The target is a bacterial GIY-YIG domain-containing protein: MKQPCVYLLASGFHGTLYLGVTTDLIRRIDQHKRNLVAGFTRRYHVHTLVWYEQHPTLDSAIPREKALKQWKRAWKIELIEQNNPRWLDLYPGLL

The starting antibody Fv, with each chain numbered sequentially: VH: QVQLVQSGAEVKKPGSSVKVSCKASGGTSSIKLFHWVRQAPGQGLEWIGRIDANVGVTNYNQKFKGRATITADKSTSTAYMELSSLRSEDTAVYYCARPSLSILEQLAYWGQGTLVTVSS VL: QIQLTQSPSSLSASVGDRVTITCSASSSVGTLYWYQQKPGKAPKAWIYYDSGLESGVPSRFSGSGSGTDYTLTISSLQPEDFATYYCQQYDDNIFTFGGGTKVEIK

This is the structural model for those sequences.
Amino acid sequence: MKQPCVYLLASGFHGTLYLGVTTDLIRRIDQHKRNLVAGFTRRYHVHTLVWYEQHPTLDSAIPREKALKQWKRAWKIELIEQNNPRWLDLYPGLL
Amino acid sequence: QVQLVQSGAEVKKPGSSVKVSCKASGGTSSIKLFHWVRQAPGQGLEWIGRIDANVGVTNYNQKFKGRATITADKSTSTAYMELSSLRSEDTAVYYCARPSLSILEQLAYWGQGTLVTVSS
Amino acid sequence: QIQLTQSPSSLSASVGDRVTITCSASSSVGTLYWYQQKPGKAPKAWIYYDSGLESGVPSRFSGSGSGTDYTLTISSLQPEDFATYYCQQYDDNIFTFGGGTKVEIK
């Protein structure tokens, strides 16, 4: 998937959340799952894709990611659970 | 779709208080954020504050801290805004407003407004 | 708290004109939002995340900007665009509105 996306990774059901933005979601999530990205997700094993949102441009995706960074955890959980109440890994469905 | 219905217009004397209500209906989101925004005649919009009715947490514009009190009754889906020590410059239309789940940073649903007139 | 300054405070333009409204923040903001308000009515959400158009907003409207400087543009003004436009930001649980720009048709 080569469109800009905003995404949430989780360490498990109701686990630690990581928010990111990318221009290639499949490649980026694969990197996270293989621990090829240094930092937070590697350090805390946050690798399950639980939510994502496609955007036509980075100009649209970046403000969305900035806004979501300020959301309370409970609000991010409702966003995930609107269409993924069991926090299933969405990555296989991208392939 | 969320619908917001506010209490009726009020005329108040300086130094008194006013309490405006806002009853919500419709919508499916478990997020219960109520905002209050006022608009003096011929003037712009001014955010007063917000309550997260699920947990009772409030946030206020610094201008109104100490005078504004926002509360909610989750069982009736009703929010309240009380403004104390009223002055003539508090004459305004007071709106309640709520975001949609998609965008919590923008107010998608607005009540009809409540005119509060403060006069001697 | 971040202050938003809109310019101009009012303007008059003819149908078909390109109209540009500015919103300047006292410090950098992450995202900016716009509302349209017609006389006697509550505001309507109009533009979100700097440039996204709300449902039903005509494509002649566009938003742009970043950091401290944002614009709303109407590429070809129509009679129904006669309204006041407000910018708004959200930071650290605090909402702030700009002072508004009243658009009048000559």

All structures and effects on binding described here are computed by a prediction model, and none has been measured in a laboratory.

The first variant combines heavy-chain I31V in CDR-H1 with light-chain Y33R in CDR-L1, and is predicted to impair binding relative to the starting design, our initial reference. Heavy-chain I31 rests against target W75 and E78, while light-chain Y33 only grazes target A67. Valine shortens a hydrophobic side chain and arginine brings charge to the edge of the interface. Either could be costly, but the variant cannot be placed reliably on the target, so the cause stays open.

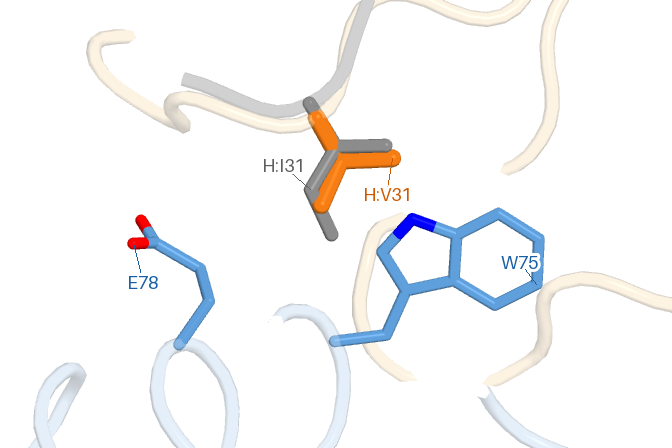
Heavy-chain I31V, with the old side chain in gray, the new one in orange, and target W75 and E78 in blue. Only one of the repeated predictions is pictured each time, with dashes for its possible hydrogen bonds; the discussion ignores those that don't recur across predictions.

Heavy-chain L101V, in CDR-H3, is predicted to be harmless. Valine lies against target E78 and Q82 as leucine did, which suggests that leucine's extra reach is unnecessary. Elsewhere, a backbone hydrogen bond between light-chain D92 and target Q70 disappears at no apparent cost. With nothing gained, the reference stays.

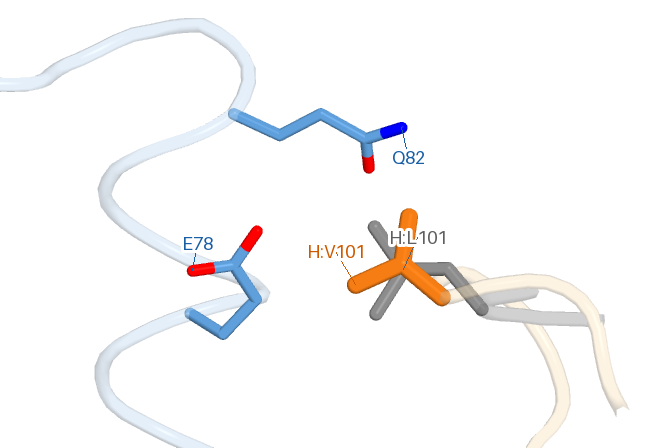
Heavy-chain L101V beside target E78 and Q82.

With heavy-chain I31S and the CDR-L2 edit light-chain D50A, computed binding goes down. In the reference, the isoleucine touches target W75 and E78, and the aspartate touches target P63. The variant has no dependable bound structure. A small, polar serine would plausibly cover the tryptophan poorly, though its effect cannot be separated from the alanine's.

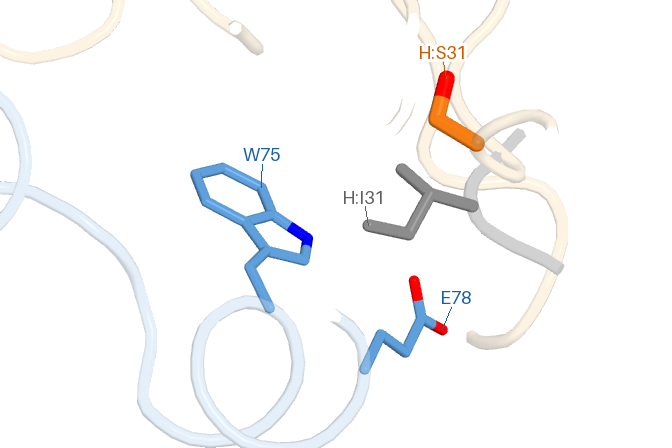
Heavy-chain I31S with target W75 and E78.

Heavy-chain L104F and E105Y, neighbours in CDR-H3, are together predicted to be very damaging. The leucine normally nestles against target W71 and W75, while the glutamate contacts target A67 and W71 and hydrogen bonds to the latter. Two aromatic rings may be too bulky for this space, but the modelled placement is too uncertain to confirm it.

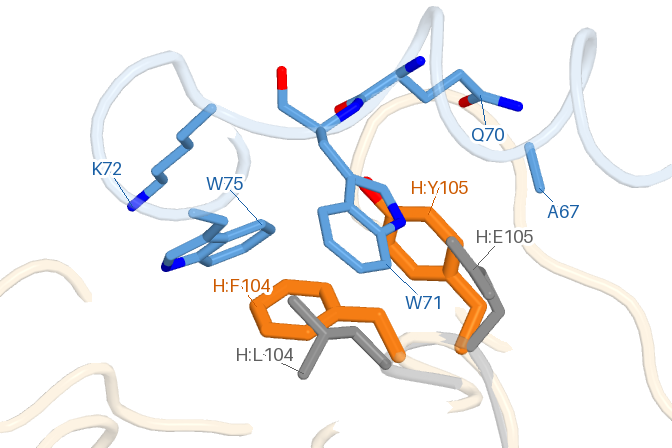
Heavy-chain L104F and E105Y, laid onto the reference's pose, with target A67, Q70, W71, K72 and W75.

Light-chain T31L, in CDR-L1, is predicted to improve binding. Threonine reached only target P63, whereas leucine spreads over P63, K66 and A67 on the same helix. A longer nonpolar side chain probably suits this patch of proline, alanine and the hydrocarbon stem of lysine. Light-chain G30 also gains a backbone hydrogen bond to target K66, although heavy-chain E105 and light-chain D50 give up some packing. This variant becomes the reference.

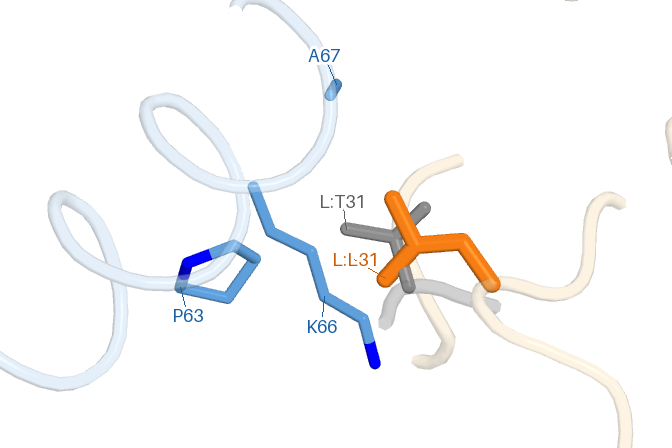
Light-chain T31L next to target P63, K66 and A67.

Pairing heavy-chain L101I with E105R sends computed binding sharply down. In the reference, the leucine meets target E78, L79 and Q82, and the glutamate hydrogen bonds to target W71. Isoleucine moves a branch closer to the backbone, while arginine reverses the charge and cannot accept that hydrogen bond with its side chain. No trustworthy complex emerges to show which matters more.

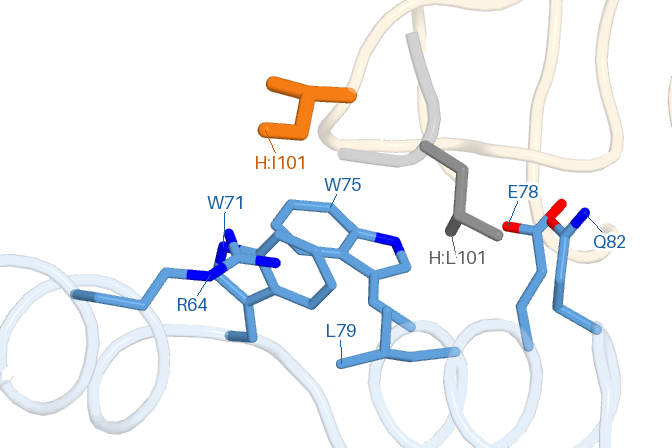
Heavy-chain L101I among target residues including E78, L79 and Q82.

Heavy-chain L101P and S102T, both in CDR-H3, are predicted to be highly advantageous. Proline keeps the packing with target E78 and Q82 while letting go of L79. Threonine retains the backbone hydrogen bond to target R64 and adds a hydrogen bond to Q82.

The antibody also shifts on the target. Heavy-chain S29 now hydrogen bonds to target E78, heavy-chain D52 and E105 form salt bridges with target K72 and R64 respectively, and heavy-chain R50 no longer sits close to the like charge of K72. The light chain loses its hydrogen bond to target K66 and its contact with A67. The benefit may come from a reshaped loop that seats the whole heavy chain better. Both edits enter the reference.

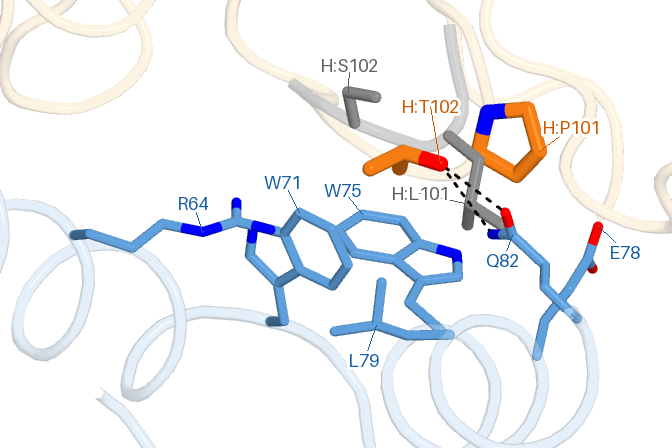
Heavy-chain L101P and S102T with target R64, W71, W75, E78, L79 and Q82.

Heavy-chain S29R in CDR-H1, together with P101I, is predicted to impair binding severely. Arginine might seem a natural partner for target E78, yet it finds no stable contact, and serine's hydrogen bond to that residue is gone. Isoleucine holds on to target Q82 but not E78. As the antibody moves, heavy-chain S30, T102 and E105 lose polar links to target E78, Q82 and R64 respectively, so the harm seems to spread beyond the edited positions.

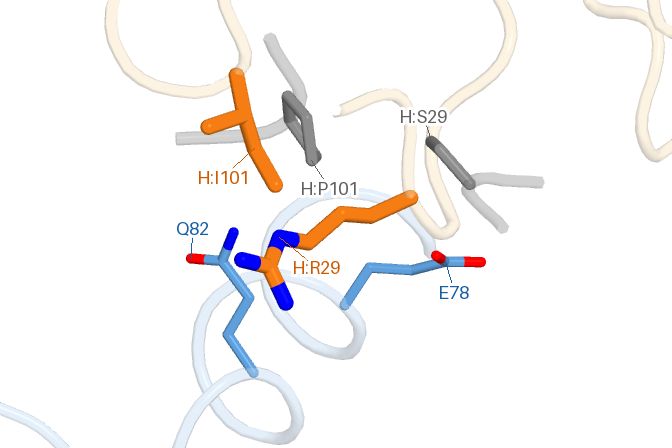
Heavy-chain S29R and P101I near target E78 and Q82.

The combination of heavy-chain P101V and T102S is predicted to be very harmful. Valine merely brushes target W71 and Q82, and serine keeps the backbone bond to target R64 without bonding to Q82. The antibody shifts, recovering light-chain contacts at target K66 and A67 but losing the salt bridges to K72 and R64. Valine was an adequate substitute for leucine earlier, but this pair falls well short of proline and threonine.

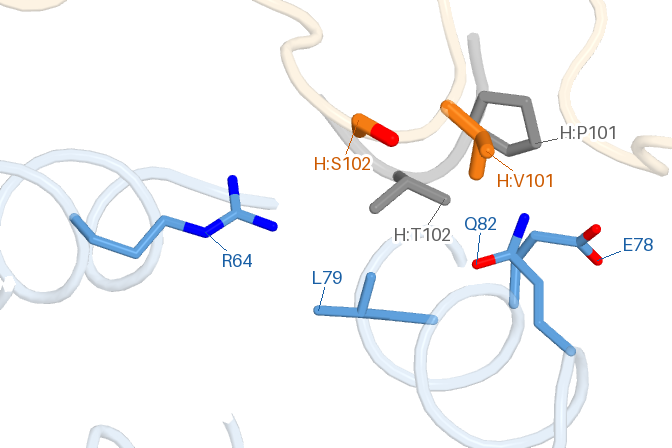
Heavy-chain P101V and T102S with target R64, E78, L79 and Q82.

For heavy-chain V57D, in CDR-H2, computed binding drops steeply. Valine had no lasting contact with the target, and aspartate gains a salt bridge to target K72. However, heavy-chain T102 loses its hydrogen bond to target Q82, and light-chain L31 and S66 come away from target S60 and D59. These distant losses may outweigh the new charge pair, though the contacts do not reveal how the edit causes them.

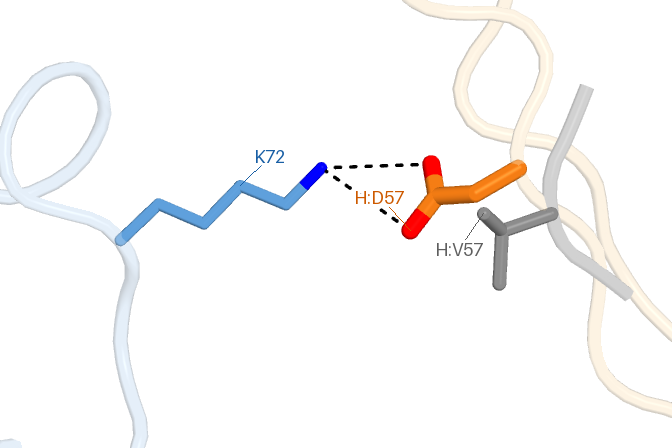
Heavy-chain V57D and target K72.

Heavy-chain V55D in CDR-H2 and light-chain D50G are jointly predicted to be helpful. At heavy-chain position 55, a glancing contact with target K72 becomes a salt bridge, with no losses elsewhere. Glycine makes no persistent contact, but it removes an aspartate that lay beside target D59 and S60, possibly easing repulsion from D59. Either change could account for the gain, and both are carried into the new reference.

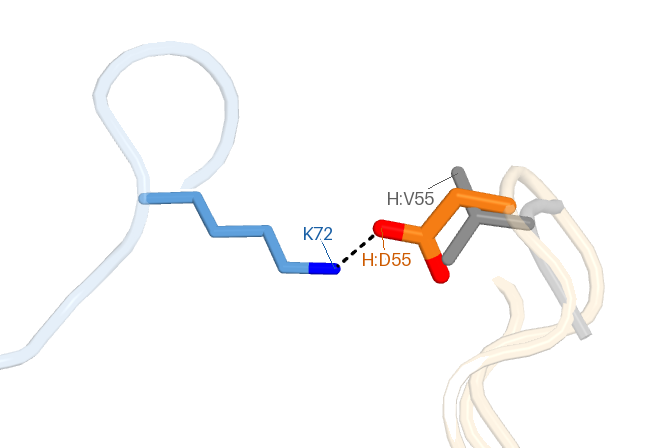
Heavy-chain V55D and target K72.

Heavy-chain D52F in CDR-H2, combined with T102G, is predicted to do great damage to binding. Phenylalanine trades the salt bridge with target K72 for contact with W75. Glycine preserves the backbone bond to target R64 but has no hydroxyl to offer Q82, and may loosen the loop. Heavy-chain L33 also leaves target W75, and heavy-chain I31 and P101 leave target E78, so the new aromatic contact comes with a broad loss of existing packing.

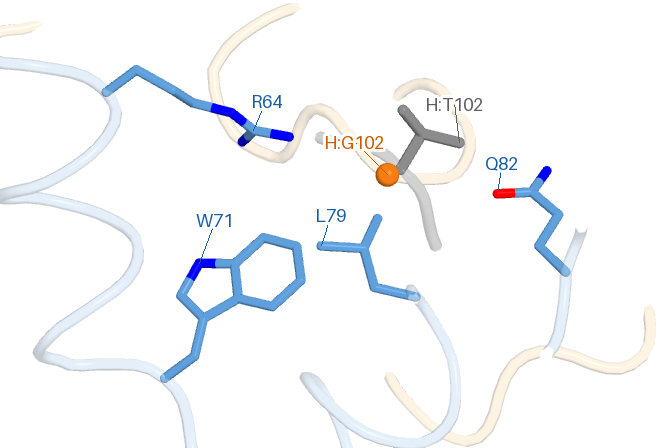
Heavy-chain T102G with target R64, W71, L79 and Q82.

Heavy-chain S30T in CDR-H1 and P101A are predicted to be tolerated, with binding about level. Threonine has a hydroxyl like serine and preserves both side-chain and backbone hydrogen bonding to target E78. Alanine no longer packs against target Q82, but keeps proline's backbone bond to it and the contact with E78. The proline ring therefore seems dispensable if the replacement is small. The reference is unchanged.

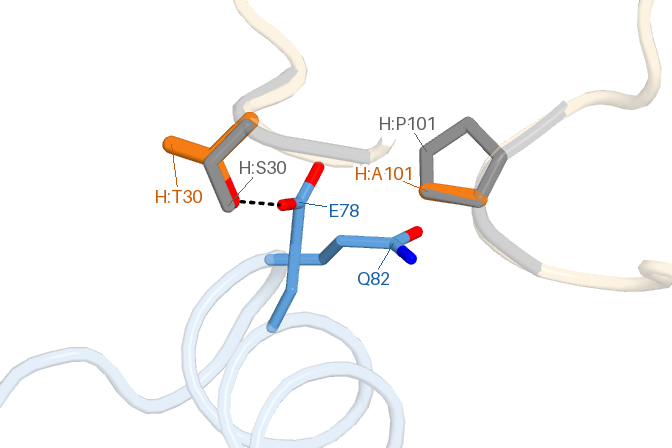
Heavy-chain S30T and P101A beside target E78 and Q82.

Computed binding goes down when heavy-chain I31V is joined by D55Y. Valine still touches target W75 but falls short of E78. Tyrosine lies against target K72 in place of a salt bridge, and heavy-chain D52 loses its own bridge to that lysine. Weaker charge pairing and reduced packing are both reasonable explanations.

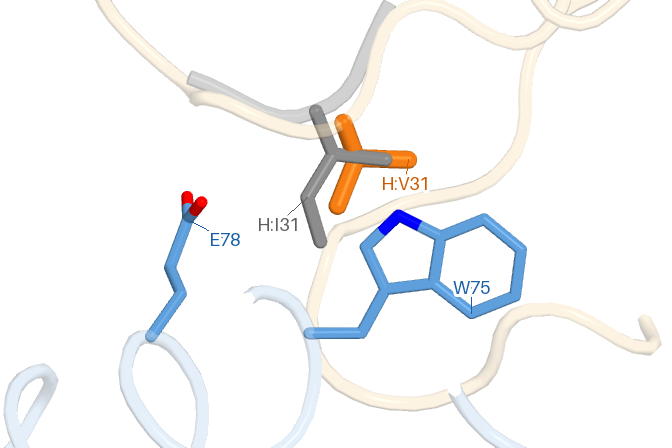
Heavy-chain I31V next to target W75 and E78.

On its own, heavy-chain L104Q is predicted to be harmful. Glutamine contacts target W71 and W75 just as leucine did, but a polar amide is probably a poorer match for their largely nonpolar rings. The hydrogen bonds from heavy-chain P101 and T102 to target Q82 also vanish, suggesting that the leucine helps position the rest of CDR-H3.

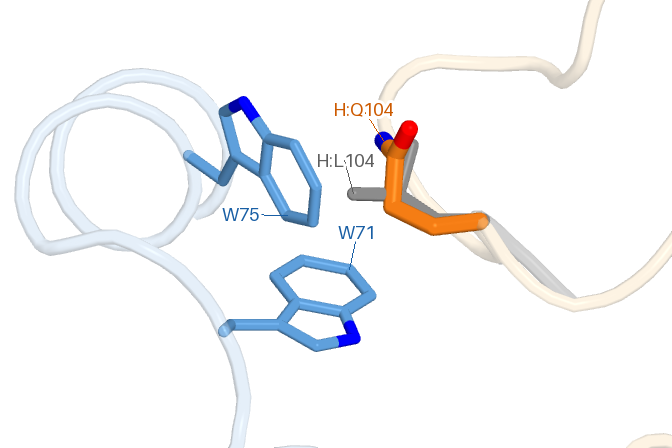
Heavy-chain L104Q with target W71 and W75.

Heavy-chain S29F with T102S leaves computed binding essentially unchanged. Phenylalanine gives up the hydrogen bond to target E78 and only skims that residue, and heavy-chain P101 loses its backbone bond to target Q82. The new serine, however, maintains threonine's bonds to target R64 and Q82. With proline next door, either hydroxyl side chain appears to serve. Neither edit is adopted.

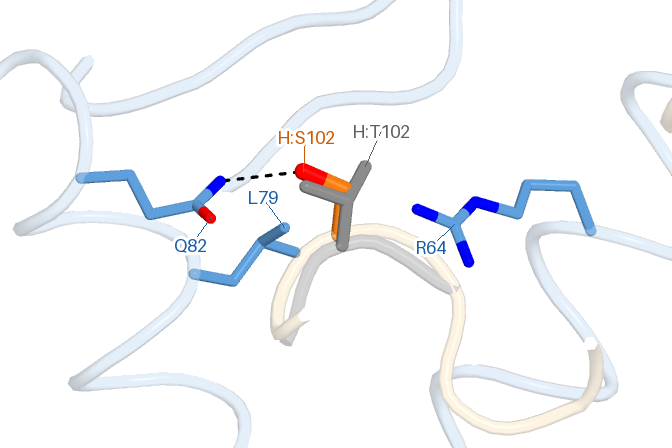
Heavy-chain T102S near target R64, L79 and Q82.

Heavy-chain D55S and the CDR-L2 edit light-chain Y49S are predicted to impair binding greatly. The heavy-chain serine offers target K72 a hydrogen bond instead of a salt bridge. The light-chain tyrosine had lain against target E53, H55 and R64 and hydrogen bonded to E53 and R64, and serine keeps none of this. Hydrogen bonds to target Q82 and packing at S60 go too, although heavy-chain T102 picks up target L79. Losing the tyrosine looks costly, but the edits are not tested separately.

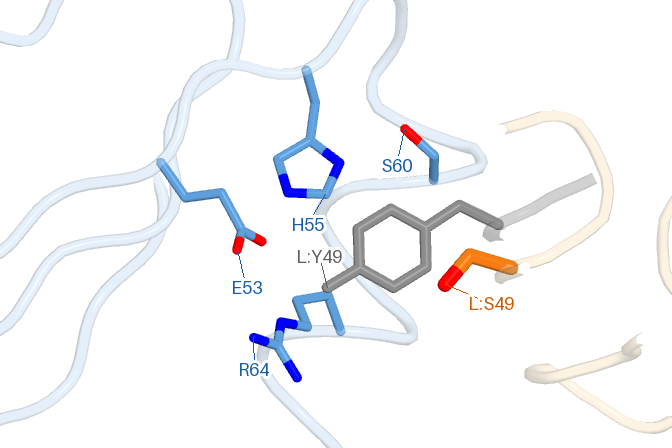
Light-chain Y49S with target E53, H55, S60 and R64.

The best design of the series carries heavy-chain V55D, L101P and S102T with light-chain T31L and D50G. Its interface is modelled with confidence, and it is predicted to bind far better than the starting design.

Its sequence is: VH: QVQLVQSGAEVKKPGSSVKVSCKASGGTSSIKLFHWVRQAPGQGLEWIGRIDANDGVTNYNQKFKGRATITADKSTSTAYMELSSLRSEDTAVYYCARPSPTILEQLAYWGQGTLVTVSS VL: QIQLTQSPSSLSASVGDRVTITCSASSSVGLLYWYQQKPGKAPKAWIYYGSGLESGVPSRFSGSGSGTDYTLTISSLQPEDFATYYCQQYDDNIFTFGGGTKVEIK

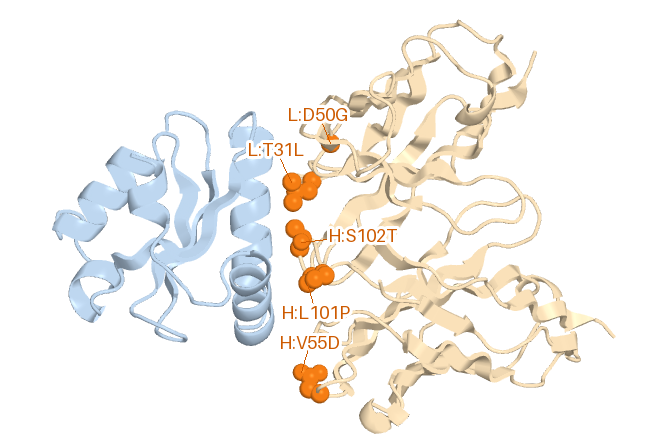
The whole final complex, with the target in pale blue, the antibody in pale orange, and side chains that differ from the start as orange spheres.

Against this target, the predictions favor aliphatic side chains on the two tryptophans: heavy-chain L104 on target W71 and W75, with heavy-chain I31 and L33 also covering W75. Polar partners surround them. Heavy-chain E105 hydrogen bonds to target W71, serine or threonine at heavy-chain position 30 bonds to target E78, and heavy-chain D52 and D55 pair with target K72. Facing target R64, E78 and Q82, CDR-H3 fares best with proline or alanine at position 101 and threonine or serine at 102. Light-chain position 31 prefers leucine to threonine on the helix around target P63, and light-chain Y49 supplies a ring and a hydroxyl for target E53, H55 and R64.

The predictions argue most directly against glutamine at heavy-chain position 104 and aspartate at 57, even though the latter adds a salt bridge. With less certainty, because the edits come in pairs, they also discourage shrinking heavy-chain I31 or light-chain Y49, removing the aspartates that meet target K72, and placing isoleucine at heavy-chain position 101, glycine at 102, or arginine or tyrosine at 105. A new contact is favored only when it is worth more than the contacts it displaces.